# Tuning a nanobody against a bacterial aminopeptidase

The target is a probable cytosol aminopeptidase from bacteria: MMTMKCDMGGAAAVIGAMSVLKDLGVGCRVRAFVPMTDNMLGGDATRPGDVLKIRNGKTIEVLNTDAEGRLILADALSLASEAKPDAMIDLATLTGACMVALGPKIAGLMGNNDSWIEQIEAASDLTGERVWHLPLPADYRKQVESSVADMKNIGGPHGGALTAGLILQEFVADGIPWAHLDIAGPAFTDSDDAEITKGGTGFGVRLLAELAANFSAP

The starting nanobody and first template, numbered sequentially: QVQLAESGGGLVQAGGSLRLSCAASGRTSSLATEGWFRQAPGKERDFVAGIVVSNGRTYYADSVKGRFTITRDNYKNTLYLQMDSLKPEDTAVYYCKGVTKDPRTGARTSVWGQGTLVTVSS

Folding the sequences together gives this model.
Amino acid sequence: MMTMKCDMGGAAAVIGAMSVLKDLGVGCRVRAFVPMTDNMLGGDATRPGDVLKIRNGKTIEVLNTDAEGRLILADALSLASEAKPDAMIDLATLTGACMVALGPKIAGLMGNNDSWIEQIEAASDLTGERVWHLPLPADYRKQVESSVADMKNIGGPHGGALTAGLILQEFVADGIPWAHLDIAGPAFTDSDDAEITKGGTGFGVRLLAELAANFSAP
Amino acid sequence: QVQLAESGGGLVQAGGSLRLSCAASGRTSSLATEGWFRQAPGKERDFVAGIVVSNGRTYYADSVKGRFTITRDNYKNTLYLQMDSLKPEDTAVYYCKGVTKDPRTGARTSVWGQGTLVTVSS
Repeated sequence: MMTMKCDMGGAAAVIGAMSVLKDLGVGCRVRAFVPMTDNMLGGDATRPGDVLKIRNGKTIEVLNTDAEGRLILADALSLASEAKPDAMIDLATLTGACMVALGPKIAGLMGNNDSWIEQIEAASDLTGERVWHLPLPADYRKQVESSVADMKNIGGPHGGALTAGLILQEFVADGIPWAHLDIAGPAFTDSDDAEITKGGTGFGVRLLAELAANFSAP
Repeated sequence: QVQLAESGGGLVQAGGSLRLSCAASGRTSSLATEGWFRQAPGKERDFVAGIVVSNGRTYYADSVKGRFTITRDNYKNTLYLQMDSLKPEDTAVYYCKGVTKDPRTGARTSVWGQGTLVTVSS
């Protein structure tokens, strides 16, 4: 289950950040939405050609069962939107394309609000957990159009990190500042370094903690 | 490139105050974010406070909120850390960090100062 390990990487970062926020006495309300299992959308129930209905009522044609992480996030983003937060951030080991583009040490950062992106970049600068701002080009949305559903769960052969972000954006309610961190590269390491042990890196914990502790509504 | 030089460290009694300075020189117009970090002997380097150069937004570690104030003089390209109500656990070498952003490529690069020692005696 290669995909399931990557999904657990995002969940570990969120759980780790939430555990330290309680101790830090942060001055803002923080709500975390973490997938309960790798079978949140019915693990072996998703097959190529299936059309799934997401919590916000939108439908997704499943064409690649290995891209299930974006289906799980779609439900989580829909649920989070119902709370009408001042800002949202999601973290996932979402695409191999992001690892190919940015390598093993830089997360892809995408979002819909410049002020929110700036706060995340500042938290990145201060924690050393590196991000690179990637676009969400509207003209790539055509790659995920479906004849039988509102969208497909995968796009064409190119720009996979960007099309994955465009899919996720559809499950963020209008007017909510949102960012997506594709941590496929930095979530794991094959070797030790001075500050990180081999295996899961805990990438995102310090960034999320800093972001929450000094949050300013976008 | 950008160079950073800290000053203002020293010995101070618990409950006292100290002000650190970090003078930036070189291509300072490329600075995006600056901050203060500290490292006690045998411990990892910890975040203390940060500031976004363009809009003055400030960031603080929980352990220093309400006691420390970060400010920046944009004309002098000098970062300050006002440290009030100092405690023995604030004893550390304090480092200035700058992150530059290349305006053509967007690339971000970290630079560090040499550090200045702060000792808080009980």

All structures and outcomes here are computed rather than measured, so real binding may differ.

## CDR2 and the target's helices

Problem: The first mutant is V52L/Y59R. Binder V52 grazes target E118 and A122, while binder Y59 rests against target A122, L126, E210 and N214. What's the binding outcome?

Solution: A large predicted reduction, with no reliable bound pose. Swapping a well-packed ring for a flexible, charged chain is the likelier cause, though V52L may contribute.

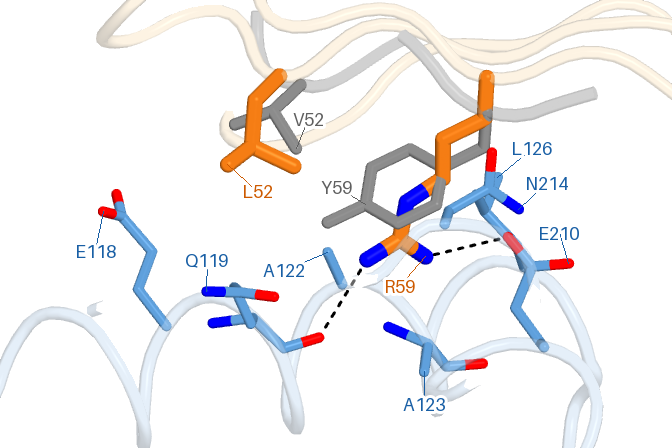
Y59R and V52L, with old side chains gray, new ones orange, and target residues including A122, L126 and N214 blue. In every panel, a dashed line is a polar contact in that particular model; a bond that most other predictions lack is treated as absent in the text.

Problem: Binder E34 brushes target L126, and binder R57 lies against target Q119. Any binding benefit from E34M/R57L?

Solution: No predicted benefit, no harm, so the template stays. Both new side chains keep the old contacts, suggesting that neither charge is essential.

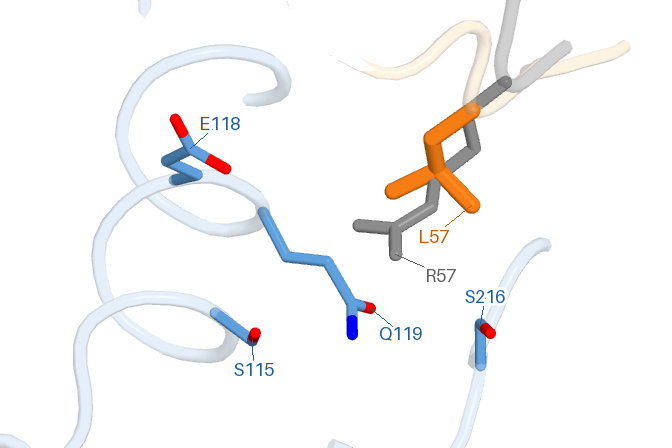
R57L beside target S115, E118, Q119 and S216.

Problem: Binder T58 skims target N214, and binder Y59 covers target A122 and L126. Does T58V/Y59T reduce the binder's hold?

Solution: Yes, the predicted hold is greatly reduced. No convincing pose emerges, perhaps because threonine keeps a hydroxyl but lacks tyrosine's reach.

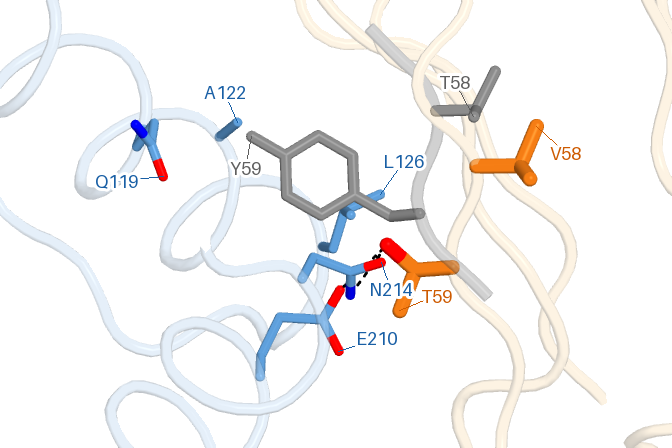
Y59T and T58V near target A122, L126 and N214.

Problem: G50I/Y59L replaces binder G50, which just reaches target L126, and the tyrosine lying on that same leucine. How does it fare against the template?

Solution: It is predicted to fare far worse and cannot be placed with confidence. Hydrophobicity alone may be insufficient at position 59, or branched isoleucine may fit poorly at 50.

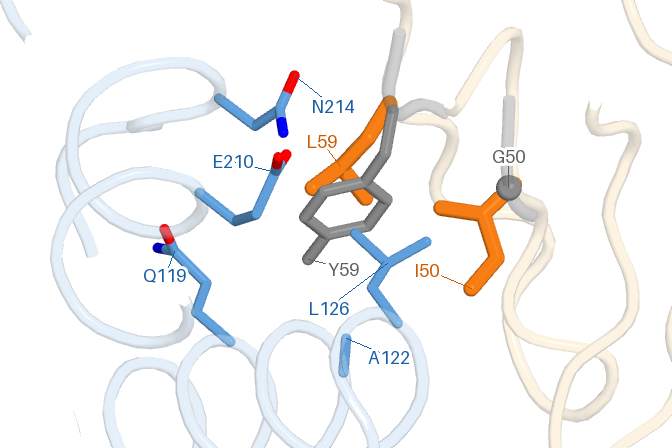
Y59L and G50I near target A122, L126 and E210.

## The binder's loops around target E118 to L126

Problem: Binder G35 grazes target L126, while binder R108 forms salt bridges with target E121 and D125. Would G35S/R108G make binding worse or better?

Solution: Much worse, the prediction says, with no dependable pose. Glycine has nothing to offer the two acids, which probably explains the loss.

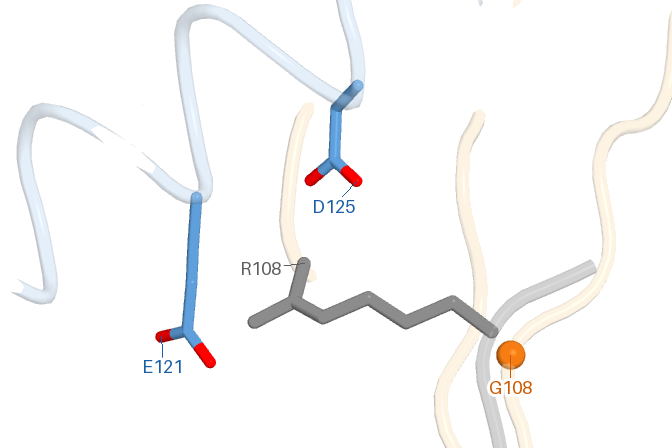
R108G laid onto the template's pose, beside target E121 and D125.

Problem: Binder V52 makes glancing contact with target E118 and A122, as binder T58 does with target N214. What's the outcome of V52G/T58R?

Solution: No meaningful shift in predicted binding, and the template stands. Binder G52 has no lasting contact, and binder R58 only brushes target N214. Both positions appear peripheral here.

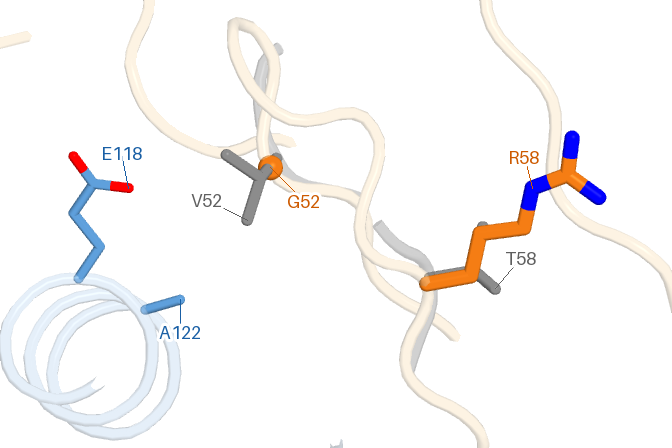
V52G and T58R with target E118 and A122.

Problem: G106Y/R108H replaces a glycine that skims target W132 and the arginine paired with target E121 and D125. Any binding benefit?

Solution: None. It's a major predicted liability, leaving the pose uncertain. Histidine is short and mostly uncharged, so it probably cannot sustain the salt bridges, and the added tyrosine does not rescue it.

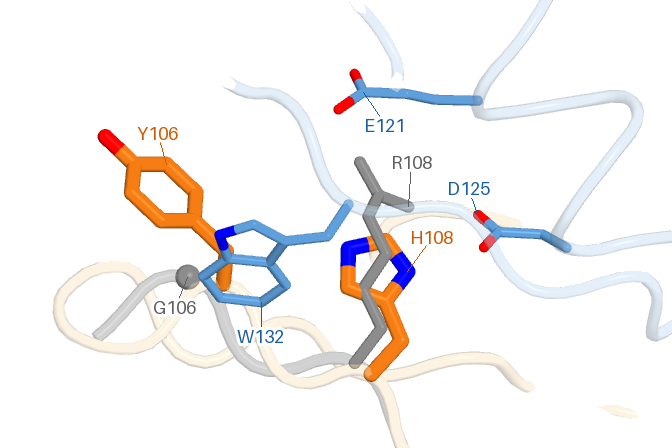
R108H and G106Y overlaid on the template's pose, near target E121, D125 and W132.

Problem: Binder R57 leans on target Q119, and binder R108 on target E121 and D125. Does R57V/R108K loosen the hold?

Solution: Yes, the expected hold drops sharply, and no trustworthy pose remains. Lysine keeps the charge, so arginine's broad, forked tip may be needed to engage both acids. R57V could share the blame.

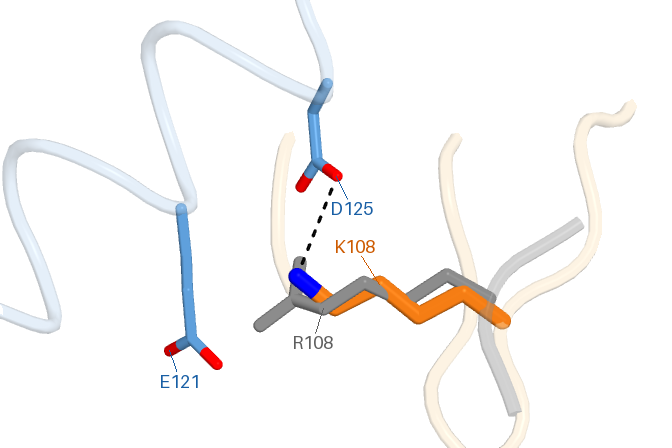
R108K beside target E121 and D125.

Problem: Binder T58 lightly touches target N214, and binder K97 hydrogen bonds to the backbone of target D125. How does T58I/K97H compare with the template?

Solution: It fares far worse in the prediction, without a settled pose. Position 58 has already tolerated arginine, so suspicion falls on histidine, which lacks lysine's length and dependable charge.

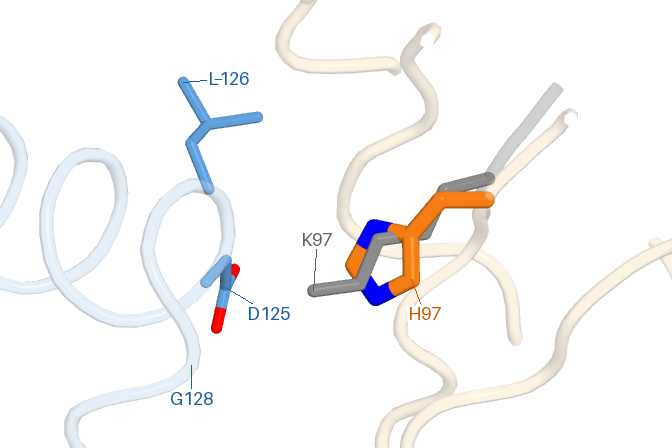
K97H near target D125, L126 and G128.

Problem: Binder T33 hydrogen bonds to target D125 and, like binder Y59, sits against target L126. Would T33R/Y59M make binding worse or better?

Solution: Far worse, as modelled, with no clear pose. Methionine may be a poor substitute for a flat ring, and arginine may crowd threonine's space.

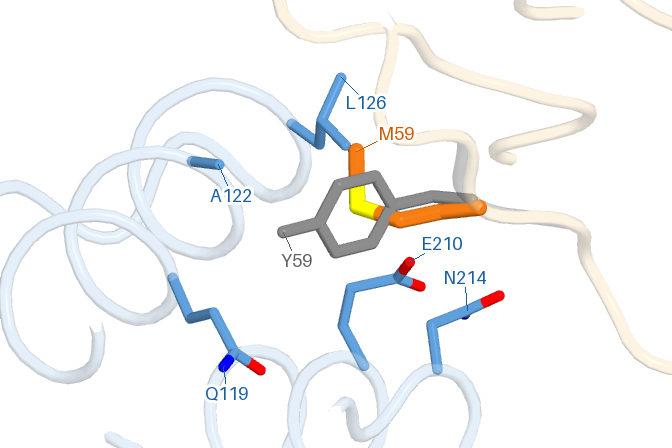
Y59M laid onto the template's pose, near target A122, L126 and N214.

## The surface at target A122, D125 and L126

Problem: Binder G50 only just meets target L126, and binder S110 has no consistent target contact. What's the binding outcome of G50W/S110P?

Solution: A predicted improvement, and this mutant becomes the template. Binder W50 lies across target D125 and L126 and hydrogen bonds to the backbone of target A122. Binder T33 gains contact with target A122, though it and binder F37 stop packing against target L126.

Tryptophan plausibly fills empty space while its ring NH anchors it. Binder P110 makes no steady contact, but an indirect contribution remains possible.

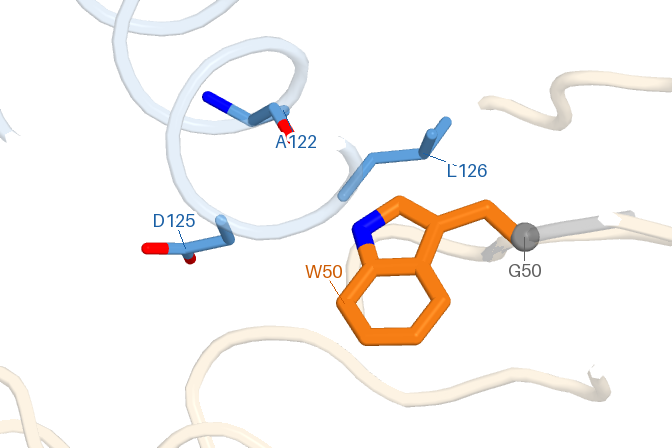
G50W beside target A122, D125 and L126.

Problem: Binder T33 now contacts target A122 and D125. Binder Y59 covers target A122, L126 and N214 and bonds to the backbone of target Q119. Any benefit from T33I/Y59S?

Solution: None. It's a severe predicted liability, and no pose is credible. Isoleucine cannot make threonine's hydrogen bond and serine cannot span tyrosine's patch, so either could be responsible.

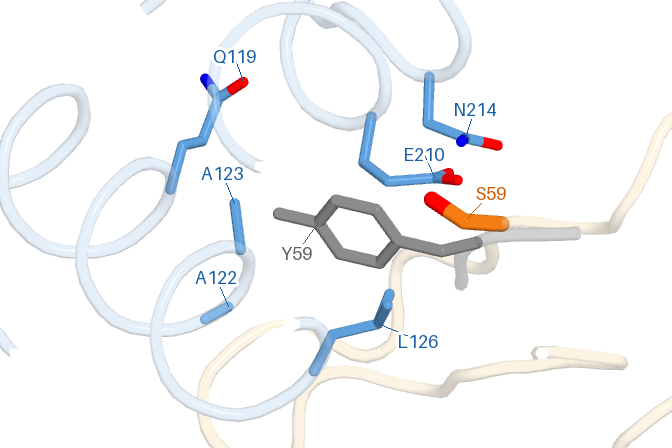
Y59S overlaid on the template's pose, near target Q119, A122, L126 and N214.

Problem: Binder T33 and K97 both hydrogen bond to target D125, the lysine to its backbone. Does T33Y/K97H reduce the hold?

Solution: Yes, the computed hold is much reduced, and the pose shifts. Binder Y33 still touches target A122 and bonds to target D125, while binder H97 rests on target L126. Despite some new packing, binder W50 loses its hydrogen bond, and binder F47 and R57 lose their packing against target E210 and Q119, respectively. The new rings may push the binder out of alignment.

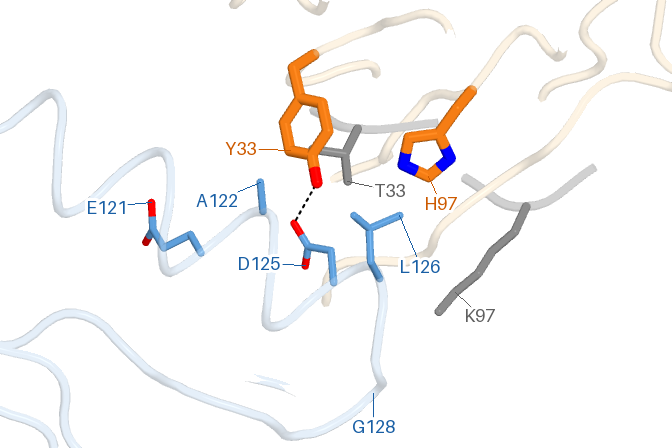
T33Y and K97H near target A122, D125 and L126.

## The edge at target E118, Q119 and S216

Problem: Binder R57 lies against target Q119 and S216, hydrogen bonding to both, while binder G106 grazes target W132. How does R57S/G106P fare?

Solution: It is predicted to fare worse. Binder S57 has no stable contact, binder W50 and Y59 lose their bonds to the target's backbone, and binder F47 stops packing against target E210. Binder P106, K101 and R108 gain packing against target W132, but apparently that cannot compensate.

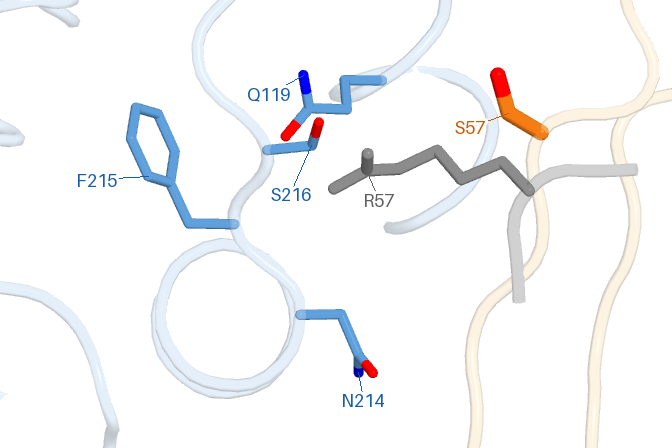
R57S near target Q119, N214 and S216.

Problem: Binder V52 now presses on target E118, and binder R57 bonds to target Q119 and S216. Would V52A/R57F make binding worse or better?

Solution: Better, by prediction, and both replacements join the template. Binder F57 covers target Q119 and S216 without hydrogen bonds, binder A52 brushes target A122, and binder Y59 adds target A123. Binder K97 loses its bond to target D125. A flat ring may suit this edge better than a flexible chain, possibly helped by the smaller alanine.

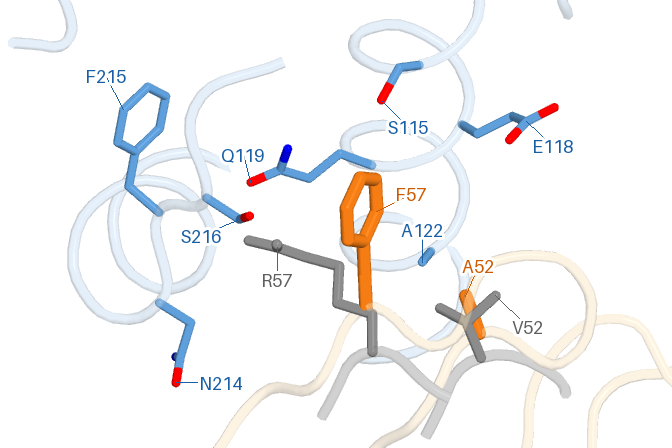
R57F and V52A near target E118, Q119, A122 and S216.

Problem: Binder N55 hydrogen bonds to target E118, and binder T58 skims target N214. What's the outcome of N55S/T58L?

Solution: An improvement in predicted binding, so both are carried forward. Binder S55 and L58 only graze those same partners, which explains little. However, binder F57 now also reaches target S115 and E118, so the smaller serine may give the ring room to settle.

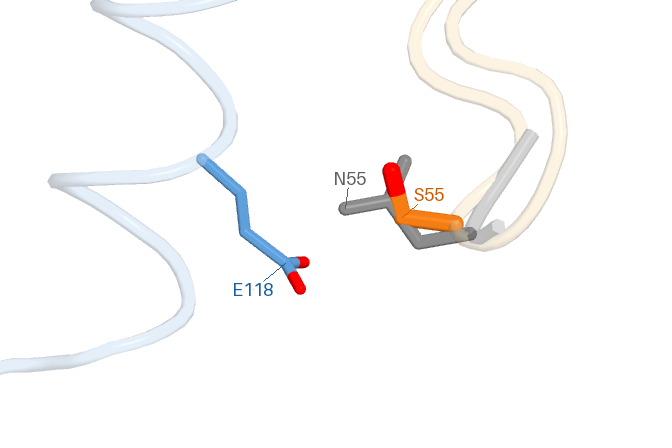
N55S beside target E118.

Problem: Binder F57 spans target S115, E118, Q119 and S216, and binder V99 rests on target D125. Any binding benefit from F57H/V99I?

Solution: None. It's a predicted liability, and the template stays. Binder I99 keeps valine's contact. Binder H57 hydrogen bonds to target Q119 and the backbone of target N214, but no longer packs against target S115 or E118. Broad coverage seems to matter more here than added hydrogen bonds.

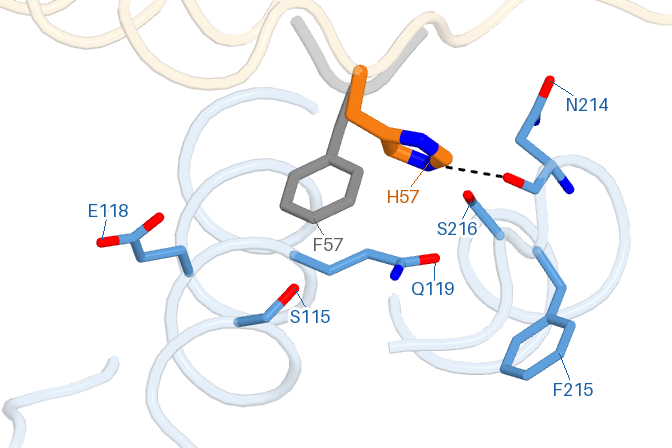
F57H near target S115, E118, Q119, N214 and S216.

## The whole interface

The best design carries G50W/V52A/N55S/R57F/T58L/S110P: QVQLAESGGGLVQAGGSLRLSCAASGRTSSLATEGWFRQAPGKERDFVAWIAVSSGFLYYADSVKGRFTITRDNYKNTLYLQMDSLKPEDTAVYYCKGVTKDPRTGARTPVWGQGTLVTVSS

It is predicted to bind far better than the starting nanobody, with moderate confidence in the modelled interface.

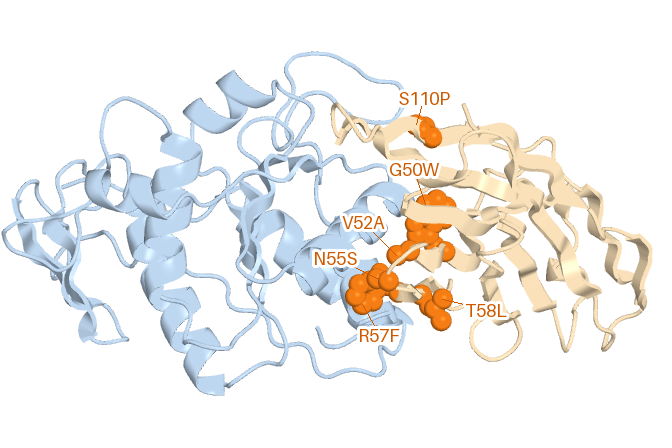
The final complex, with the target pale blue, the binder pale orange, and side chains that differ from the start as orange spheres.

The predictions favor aromatic side chains against this mostly helical site. Binder W50 and Y59 cover the area around target A122 and L126, each adding a hydrogen bond to the backbone, while binder F57 spreads over the neighboring polar edge. Framework residues extend the interface: binder F37 and F47 meet target L126, and binder Y60, D62 and K65 meet target N214, L24 and A213, respectively.

For the target's acidic E121 and D125, the predictions favor arginine at binder position 108 and a small hydrogen-bonding threonine at 33. Lysine at 97 also looks worth keeping, even though its hydrogen bond is absent from the final design. Small side chains suit binder positions 52 and 55 alongside F57.

Every mutant pairs two replacements, so these individual preferences are inferences. With that caveat, the predictions argue against replacing binder Y59 or R108, enlarging T33, putting histidine at 97, or giving up packing at 57 for a smaller polar side chain.